# Nanobody design review: large polyvalent protein-associated domain-containing protein

Target sequence: MSKEANEVVLCVSNAYQKKFYLNENFNGLPQSIRDELKIMCVIYTEDIGGVLELVYDEAGNLELRTSCKEGDFCYDEIGSVLKIKQLRNEKRELLEALEMYYKVLYLGEGLEALDEEEKDE

Starting nanobody, numbered sequentially rather than by an antibody scheme: EVQLVESGGGVVQPGGSLRLSCAASGFRLILFLLSWVRQAPGKGPEWVSRIFVLVDSTYYADSVKGRFTISRDNSKNTLYLQMNSLRPEDTALYYCARWKLSPFEIESSSQGTLVTVSS

Predicted complex (target, then binder):
């Protein structure tokens, strides 16, 4: 699921390895936000299994991508889809804030640039 | 329930100072783009200052830069605007607002507090 050219991985939770990884470029996030992100992702993979990957696409939208390893016959693909939908709703504010963070810091969408589009009186 | 409640407006002489407060409830300030907006009589709304705590960034309109300071207290979930060196043209209804990004517009705002600068 790696997307090297135009996408940036934020974090990964892997139930097979029992590991959580946060991309070091995002260590500037407040600790409480990093902890909330880790808890959210780890709880998902403990409940559903498999791998959860949060990835910024080329436009800066944050995608929640799920997968399982080959041969995982217990993986519930339907349950995965339903849980991701529930997670997006329950954590909407956090996920939207993380999109804003990325767009401002890494895509150069400064709030001052938005003011230029609103200069007319 | 999302609420923004402002206070601190009043009448002040030119050169004076005021501090506005905006108490937020129903959401966490750290996750949102917030601003102070003013509307002078007979004019459209004008943003004055913005803050996005997650990026640790503050922004000011050119007309107030150097005179106004936006800040917040996360423990009280409260936003502030310190207004110094006030001028008659700063007279307006001031309110705080929470913005959404798509489309970029005000999602929620307080009712506003009147600031009058006159001798």
């Amino acid at each position: 699921m790696s997307k090297e050219a135009n996408e940036v991985v934020l974090c990964v939770s892997n139930a097979y390895q029992k590991k959580f990884y946060l991309n070091e470029n995002f260590n500037g996030l407040p600790q409480s936000i990093r902890d909330e992100l880790k808890i959210m992702c780890v709880i998902y993979t403990e409940d559903i299994g498999g791998v959860l990957e949060l990835v910024y696409d080329e436009a800066g939208n944050l995608e929640l991508r799920t997968s399982c390893k080959e041969g995982d016959f217990c993986y519930d693909e339907i349950g995965s889809v339903l849980k991701i939908k529930q997670l997006r709703n329950e954590k909407r504010e956090l996920l939207e804030a993380l999109e804003m963070y990325y767009k401002v810091l890494y895509l150069g969408e400064g709030l001052e640039a938005l003011d230029e589009e609103e200069k007319d009186e | 329930e999302v609420q923004l409640v402002e206070s601190g407006g009043g009448v002040v002489q030119p050169g004076g100072s005021l501090r506005l407060s905006c108490a937020a409830s129903g959401f966490r300030l750290i996750l949102f783009l917030l601003s102070w907006v003013r509307q002078a009589p007979g004019k459209g709304p004008e943003w004055v200052s913005r803050i996005f705590v997650l990026v640790d960034s503050t922004y000011y309109a050119d007309s107030v830069k150097g005179r106004f300071t936006i800040s917040r207290d996360n423990s009280k979930n409260t936003l502030y605007l310190q207004m110094n060196s006030l001028r008659p043209e700063d007279t307006a209804l001031y309110y705080c607002a929470r913005w959404k990004l798509s489309p970029f517009e005000i999602e929620s705002s307080s009712q506003g507090t009147l600031v009058t600068v006159s001798s």

All structures and binding changes described here are computational predictions, not experimental observations.

## Round 1: arginine in place of Ser102

Ser102, in the nanobody's CDR3 loop, has no lasting contact with the target. Arginine here is predicted to stabilize the complex, and the mutant becomes the current lead. Arg102 hydrogen-bonds to target Asn61 and forms a salt bridge with Glu99, gains that apparently outweigh the like charge of nearby target Lys103.

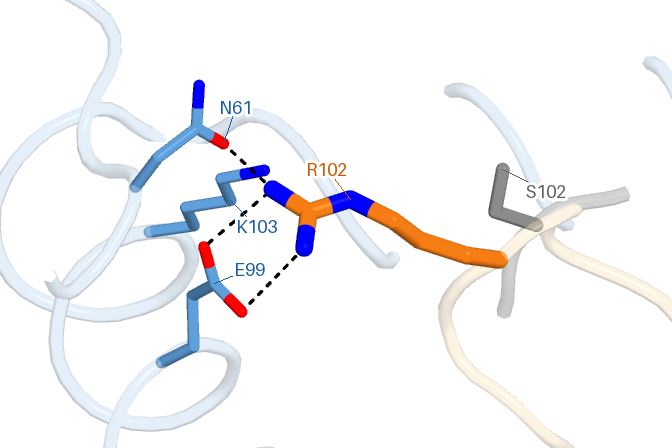
Arginine (new, orange) in place of Ser102 (old, gray), with target Asn61, Glu99 and Lys103 (blue). These views use one predicted model apiece and draw its polar contacts as dashes; the description keeps to bonds found in a majority of the models.

## Round 2: leucine in place of Trp99

Trp99 in CDR3 only grazes target Leu114. With leucine, the design ranks about level with the current lead, which stays. Leu99 finds no steady partner and the nanobody shifts: its Leu101 gains packing on target Leu114, while its Arg102 loses the hydrogen bond and salt bridge. These changes may offset each other.

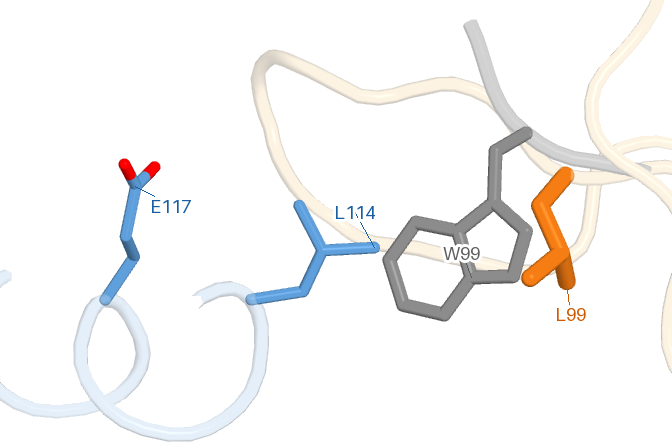
Leucine in place of Trp99, with target Leu114 and Glu117.

## Round 3: isoleucine in place of Leu31

Leu31 in CDR1 rests against the target's helical residues Glu93, Leu94 and Ala97. The isoleucine mutant ranks far lower and cannot be placed reliably on the target. Since both side chains are hydrophobic, shape is the likely issue: isoleucine branches closer to the backbone.

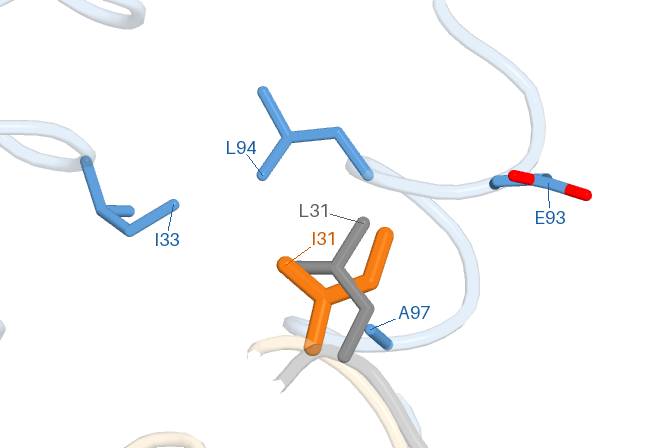
Isoleucine in place of Leu31, with target Ile33, Glu93, Leu94 and Ala97.

## Round 4: valine in place of Phe27

Phe27 in CDR1 makes only glancing contact with target Glu93. The modelled interaction gets weaker with valine. Val27 brushes the same residue, so the contacts do not explain the loss; the aromatic ring may help support the loop.

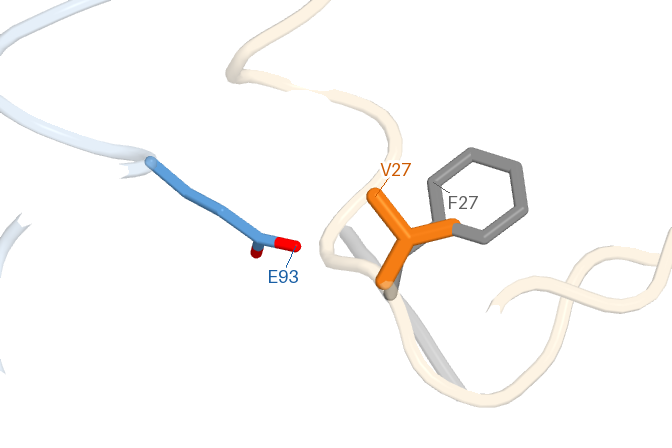
Valine in place of Phe27, with target Glu93.

## Round 5: phenylalanine in place of Arg50

Arg50, at the base of CDR2, lies against target Leu114 and forms a salt bridge with Asp115. Phenylalanine is predicted to destabilize the complex. It keeps the Leu114 contact but cannot pair with the acid, and binder Arg102 also loses its salt bridge. New packing between binder Phe52 and target Val104 seems too little to replace those charge pairs.

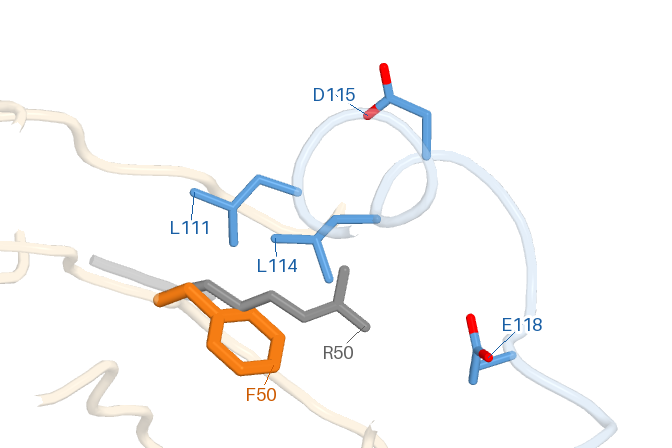
Phenylalanine in place of Arg50, with target Leu111, Leu114, Asp115 and Glu118.

## Round 6: tyrosine in place of Arg102

The current lead's Arg102 bonds with target Asn61 and Glu99, close to Lys103. Tyrosine makes the modelled interaction much weaker, and no dependable binding arrangement emerges. Losing the positive charge probably matters, and a rigid ring may also fit poorly where a flexible chain does well.

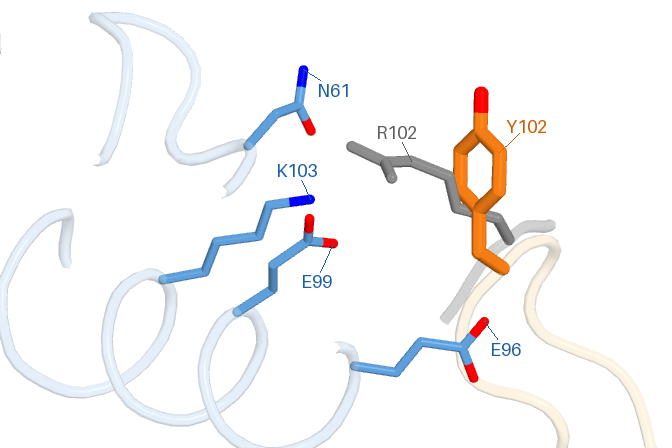
Tyrosine in place of Arg102, with target Asn61, Glu96, Glu99 and Lys103.

## Round 7: lysine in place of Tyr59

Tyr59, just past CDR2, leans on target Leu111. The lysine mutant ranks lower. Lys59 trades that packing for a salt bridge with target Asp115, which suggests that covering the leucine is worth more than adding a partner for an acid that binder Arg50 already engages.

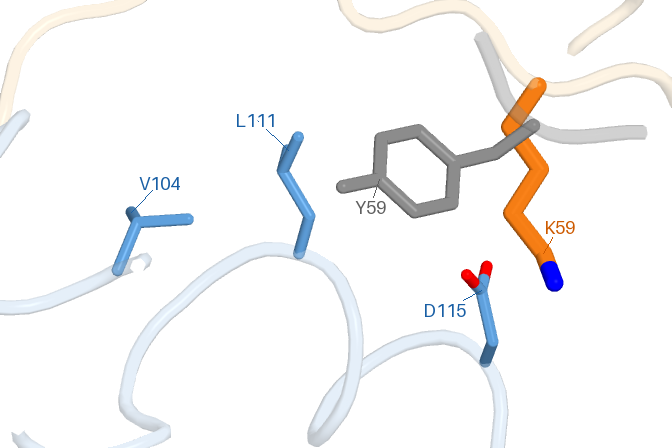
Lysine in place of Tyr59, with target Val104, Leu111 and Asp115.

## Round 8: aspartate in place of Leu31

This mutation puts an acid where binder Leu31 meets target Glu93, Leu94 and Ala97. It is predicted to destabilize the complex severely, leaving the nanobody's placement uncertain. Aspartate probably gives up hydrophobic packing while bringing a negative charge toward Glu93.

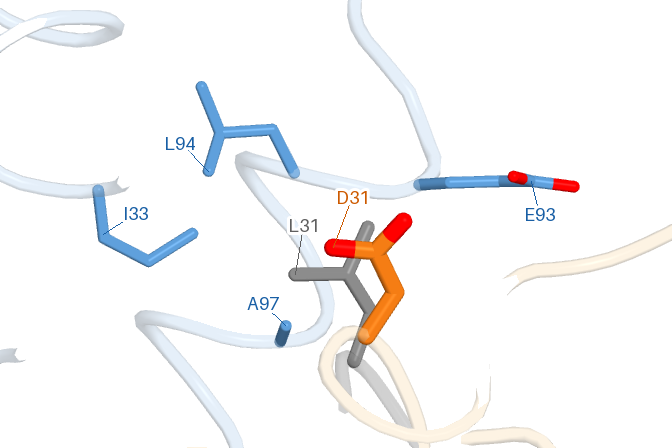
Aspartate in place of Leu31, with target Ile33, Glu93, Leu94 and Ala97.

## Round 9: asparagine in place of Arg28

Arg28 in CDR1 forms a salt bridge with target Glu36. With asparagine, the modelled interaction gets weaker. Asn28 has no lasting target contact, and binder Leu31 exchanges target Glu93 for Ile33. Binder Trp47 gains a hydrogen bond to target Asp115, and binder Arg98 a salt bridge to Glu93, but these apparently fail to make up for the lost pairing.

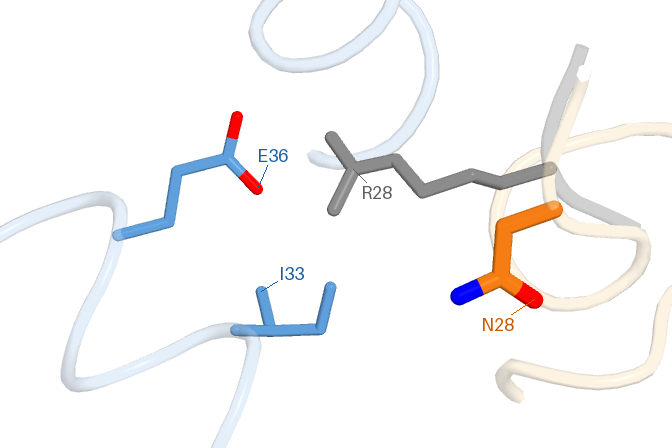
Asparagine in place of Arg28, with target Ile33 and Glu36.

## Round 10: glycine in place of Arg102

Glycine removes the binder side chain that reaches target Asn61 and Glu99. The design ranks lower than the current lead. Gly102 holds on to nothing and the nanobody shifts position, supporting the idea that arginine's polar contacts help anchor CDR3.

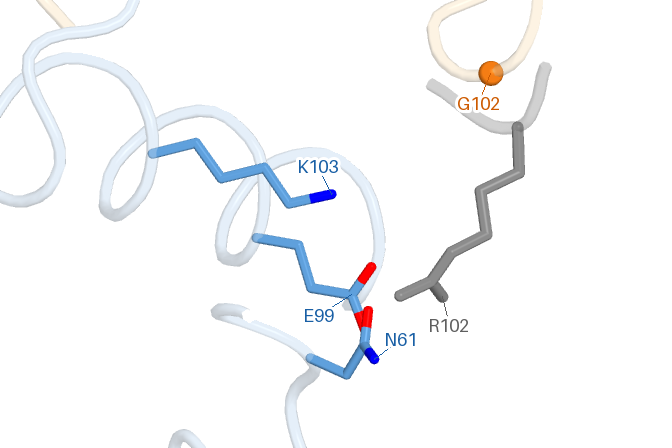
Glycine in place of Arg102, with target Asn61, Glu99 and Lys103.

## Round 11: tyrosine in place of Arg50

Tyrosine brings a ring and a hydroxyl to the spot where binder Arg50 touches target Leu114 and pairs with Asp115. The mutation is predicted to destabilize the complex. Tyr50 settles against target Leu111 instead. As with phenylalanine, the missing salt bridge is the likely cost.

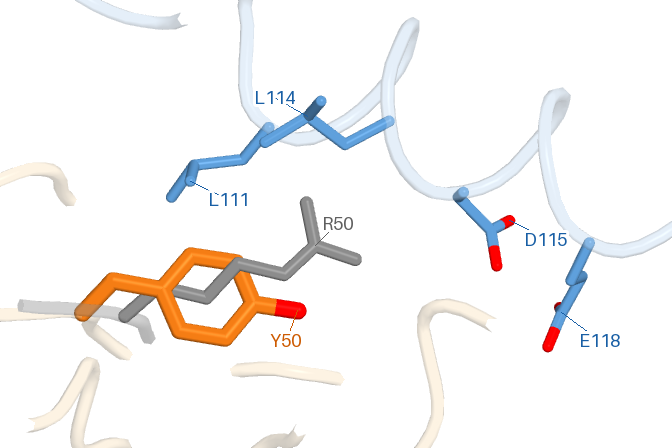
Tyrosine in place of Arg50, with target Leu111, Leu114, Asp115 and Glu118.

## Round 12: tyrosine in place of Leu54

Leu54 in CDR2 nestles against the target's loop residues Leu29 and Pro30 and its helical Tyr101. The tyrosine mutant ranks far lower, with no trustworthy bound structure. This largely nonpolar site may accommodate neither the rigid ring nor its hydroxyl well.

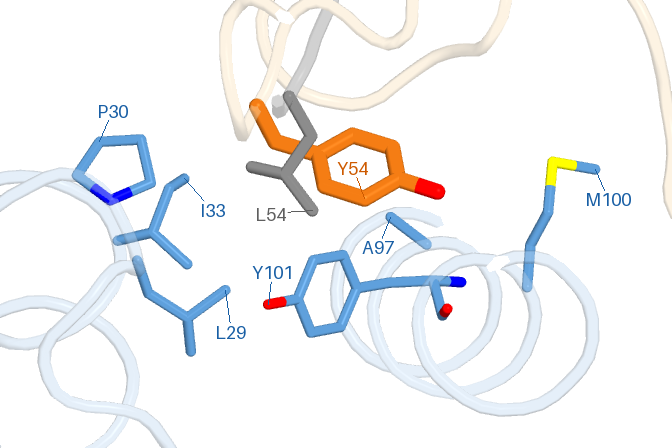
Tyrosine in place of Leu54, with target Leu29, Pro30, Ile33, Ala97, Met100 and Tyr101.

## Round 13: tryptophan in place of Leu54

Tryptophan adds bulk where binder Leu54 meets target Leu29, Pro30 and Tyr101. The modelled interaction gets weaker. Trp54 keeps those partners and also reaches target Ile33, Ala97 and Leu98, with further packing gained elsewhere, so contacts alone do not explain the result. Both aromatics may strain the fit, with tyrosine perhaps paying extra for its hydroxyl.

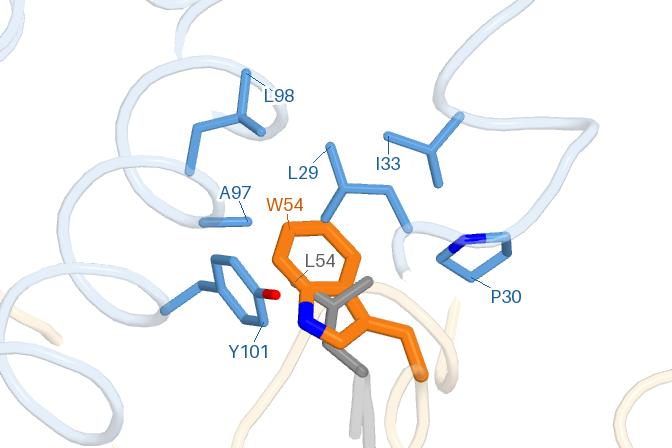
Tryptophan in place of Leu54, with target Leu29, Pro30, Ile33, Ala97, Leu98 and Tyr101.

## Round 14: alanine in place of Val55

Val55 in CDR2 sits against Tyr101 and Leu105, a turn apart on a target helix. Alanine is predicted to stabilize the complex greatly and joins Arg102 in the current lead. Ala55 retains both contacts, while binder Phe104 gains packing on target Asp115. The smaller side chain plausibly lets the nanobody seat more comfortably.

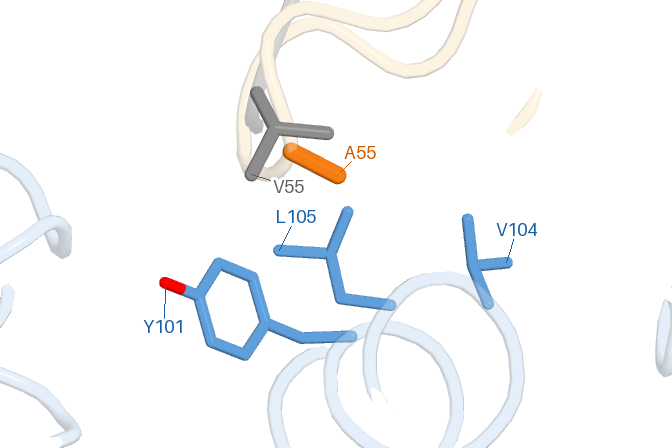
Alanine in place of Val55, with target Tyr101, Val104 and Leu105.

## Round 15: glycine in place of Ala55

Glycine removes the methyl group with which binder Ala55 touches target Tyr101 and Leu105. The design ranks far below the current lead, and its binding geometry is unresolved. The methyl probably supplies needed packing, and glycine may also loosen the loop.

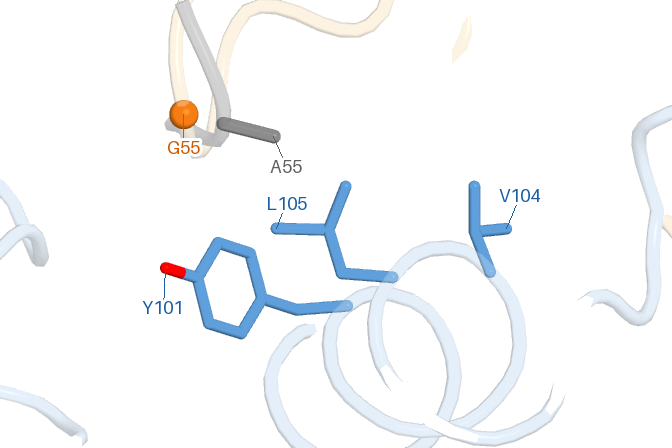
Glycine in place of Ala55, with target Tyr101, Val104 and Leu105.

## Round 16: lysine in place of Trp99

In the current lead, Trp99 has no persistent target contact. Lysine makes the modelled interaction much weaker. Lys99 forms a salt bridge with target Glu118, and binder Leu33 and Trp47 gain packing, but binder Arg50 and Leu101 lose contact with target Leu111 and Glu99, respectively. These exchanges hardly explain so large a drop. Since leucine is tolerated in the earlier lead, a hydrophobic residue here may support CDR3.

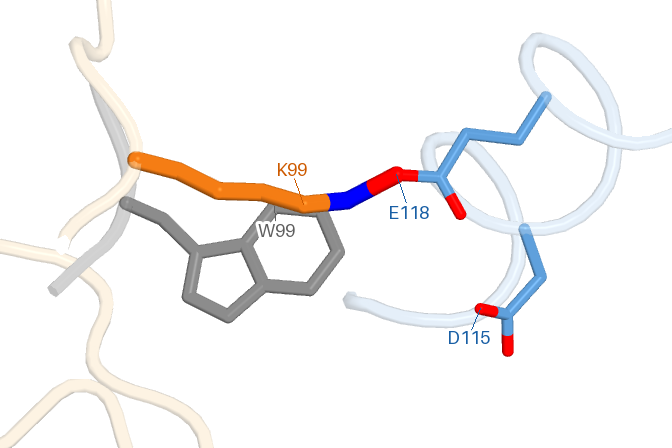
Lysine in place of Trp99, with target Asp115 and Glu118.

## Round 17: isoleucine in place of Ala55

Isoleucine enlarges the binder side chain that meets target Tyr101 and Leu105. It is predicted to destabilize the complex substantially, so alanine stays. Ile55 touches the same residues, while binder Arg50 loses its packing on target Leu111. Like valine, isoleucine may be too bulky for a close approach to the helix.

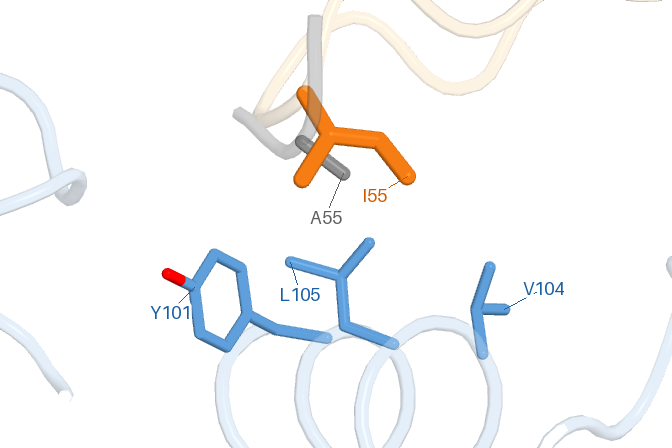
Isoleucine in place of Ala55, with target Tyr101, Val104 and Leu105.

## Alanine in place of Val55 with arginine in place of Ser102

The best design carries these two mutations. It ranks far higher than the starting nanobody, and its interface is predicted with confidence.

Final sequence: EVQLVESGGGVVQPGGSLRLSCAASGFRLILFLLSWVRQAPGKGPEWVSRIFVLADSTYYADSVKGRFTISRDNSKNTLYLQMNSLRPEDTALYYCARWKLRPFEIESSSQGTLVTVSS

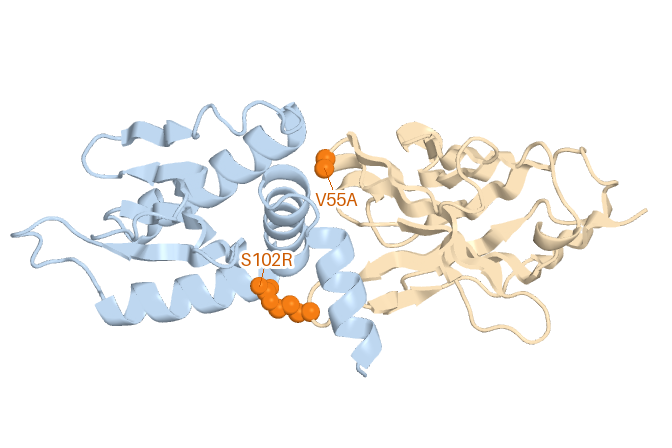
The final complex, with the target pale blue, the nanobody pale orange, and its Ala55 and Arg102 side chains as orange spheres.

The predictions favor closely fitted hydrophobic side chains on the binder: leucine at 31 against target Leu94 and Ala97, leucine at 54 between the target's Leu29–Pro30 loop and Tyr101, and alanine at 55 against target Tyr101 and Leu105. Binder Tyr59 covers target Leu111. Binder Ile30, Phe32, Leu33, Phe52, Leu101 and Phe104 add packing, though their preferences are untested.

The predictions also favor arginines at binder positions 28, 50 and 102, paired with target Glu36, Asp115 and Glu99, respectively. A new salt bridge is not sufficient in itself, since lysine at 59 or 99 forms one and still ranks lower. Phenylalanine at 27 and a hydrophobic residue at 99 appear worth keeping despite little target contact. The computed results argue against isoleucine or aspartate at 31, aromatic rings at 50, 54 or 102, and either glycine or a branched side chain at 55.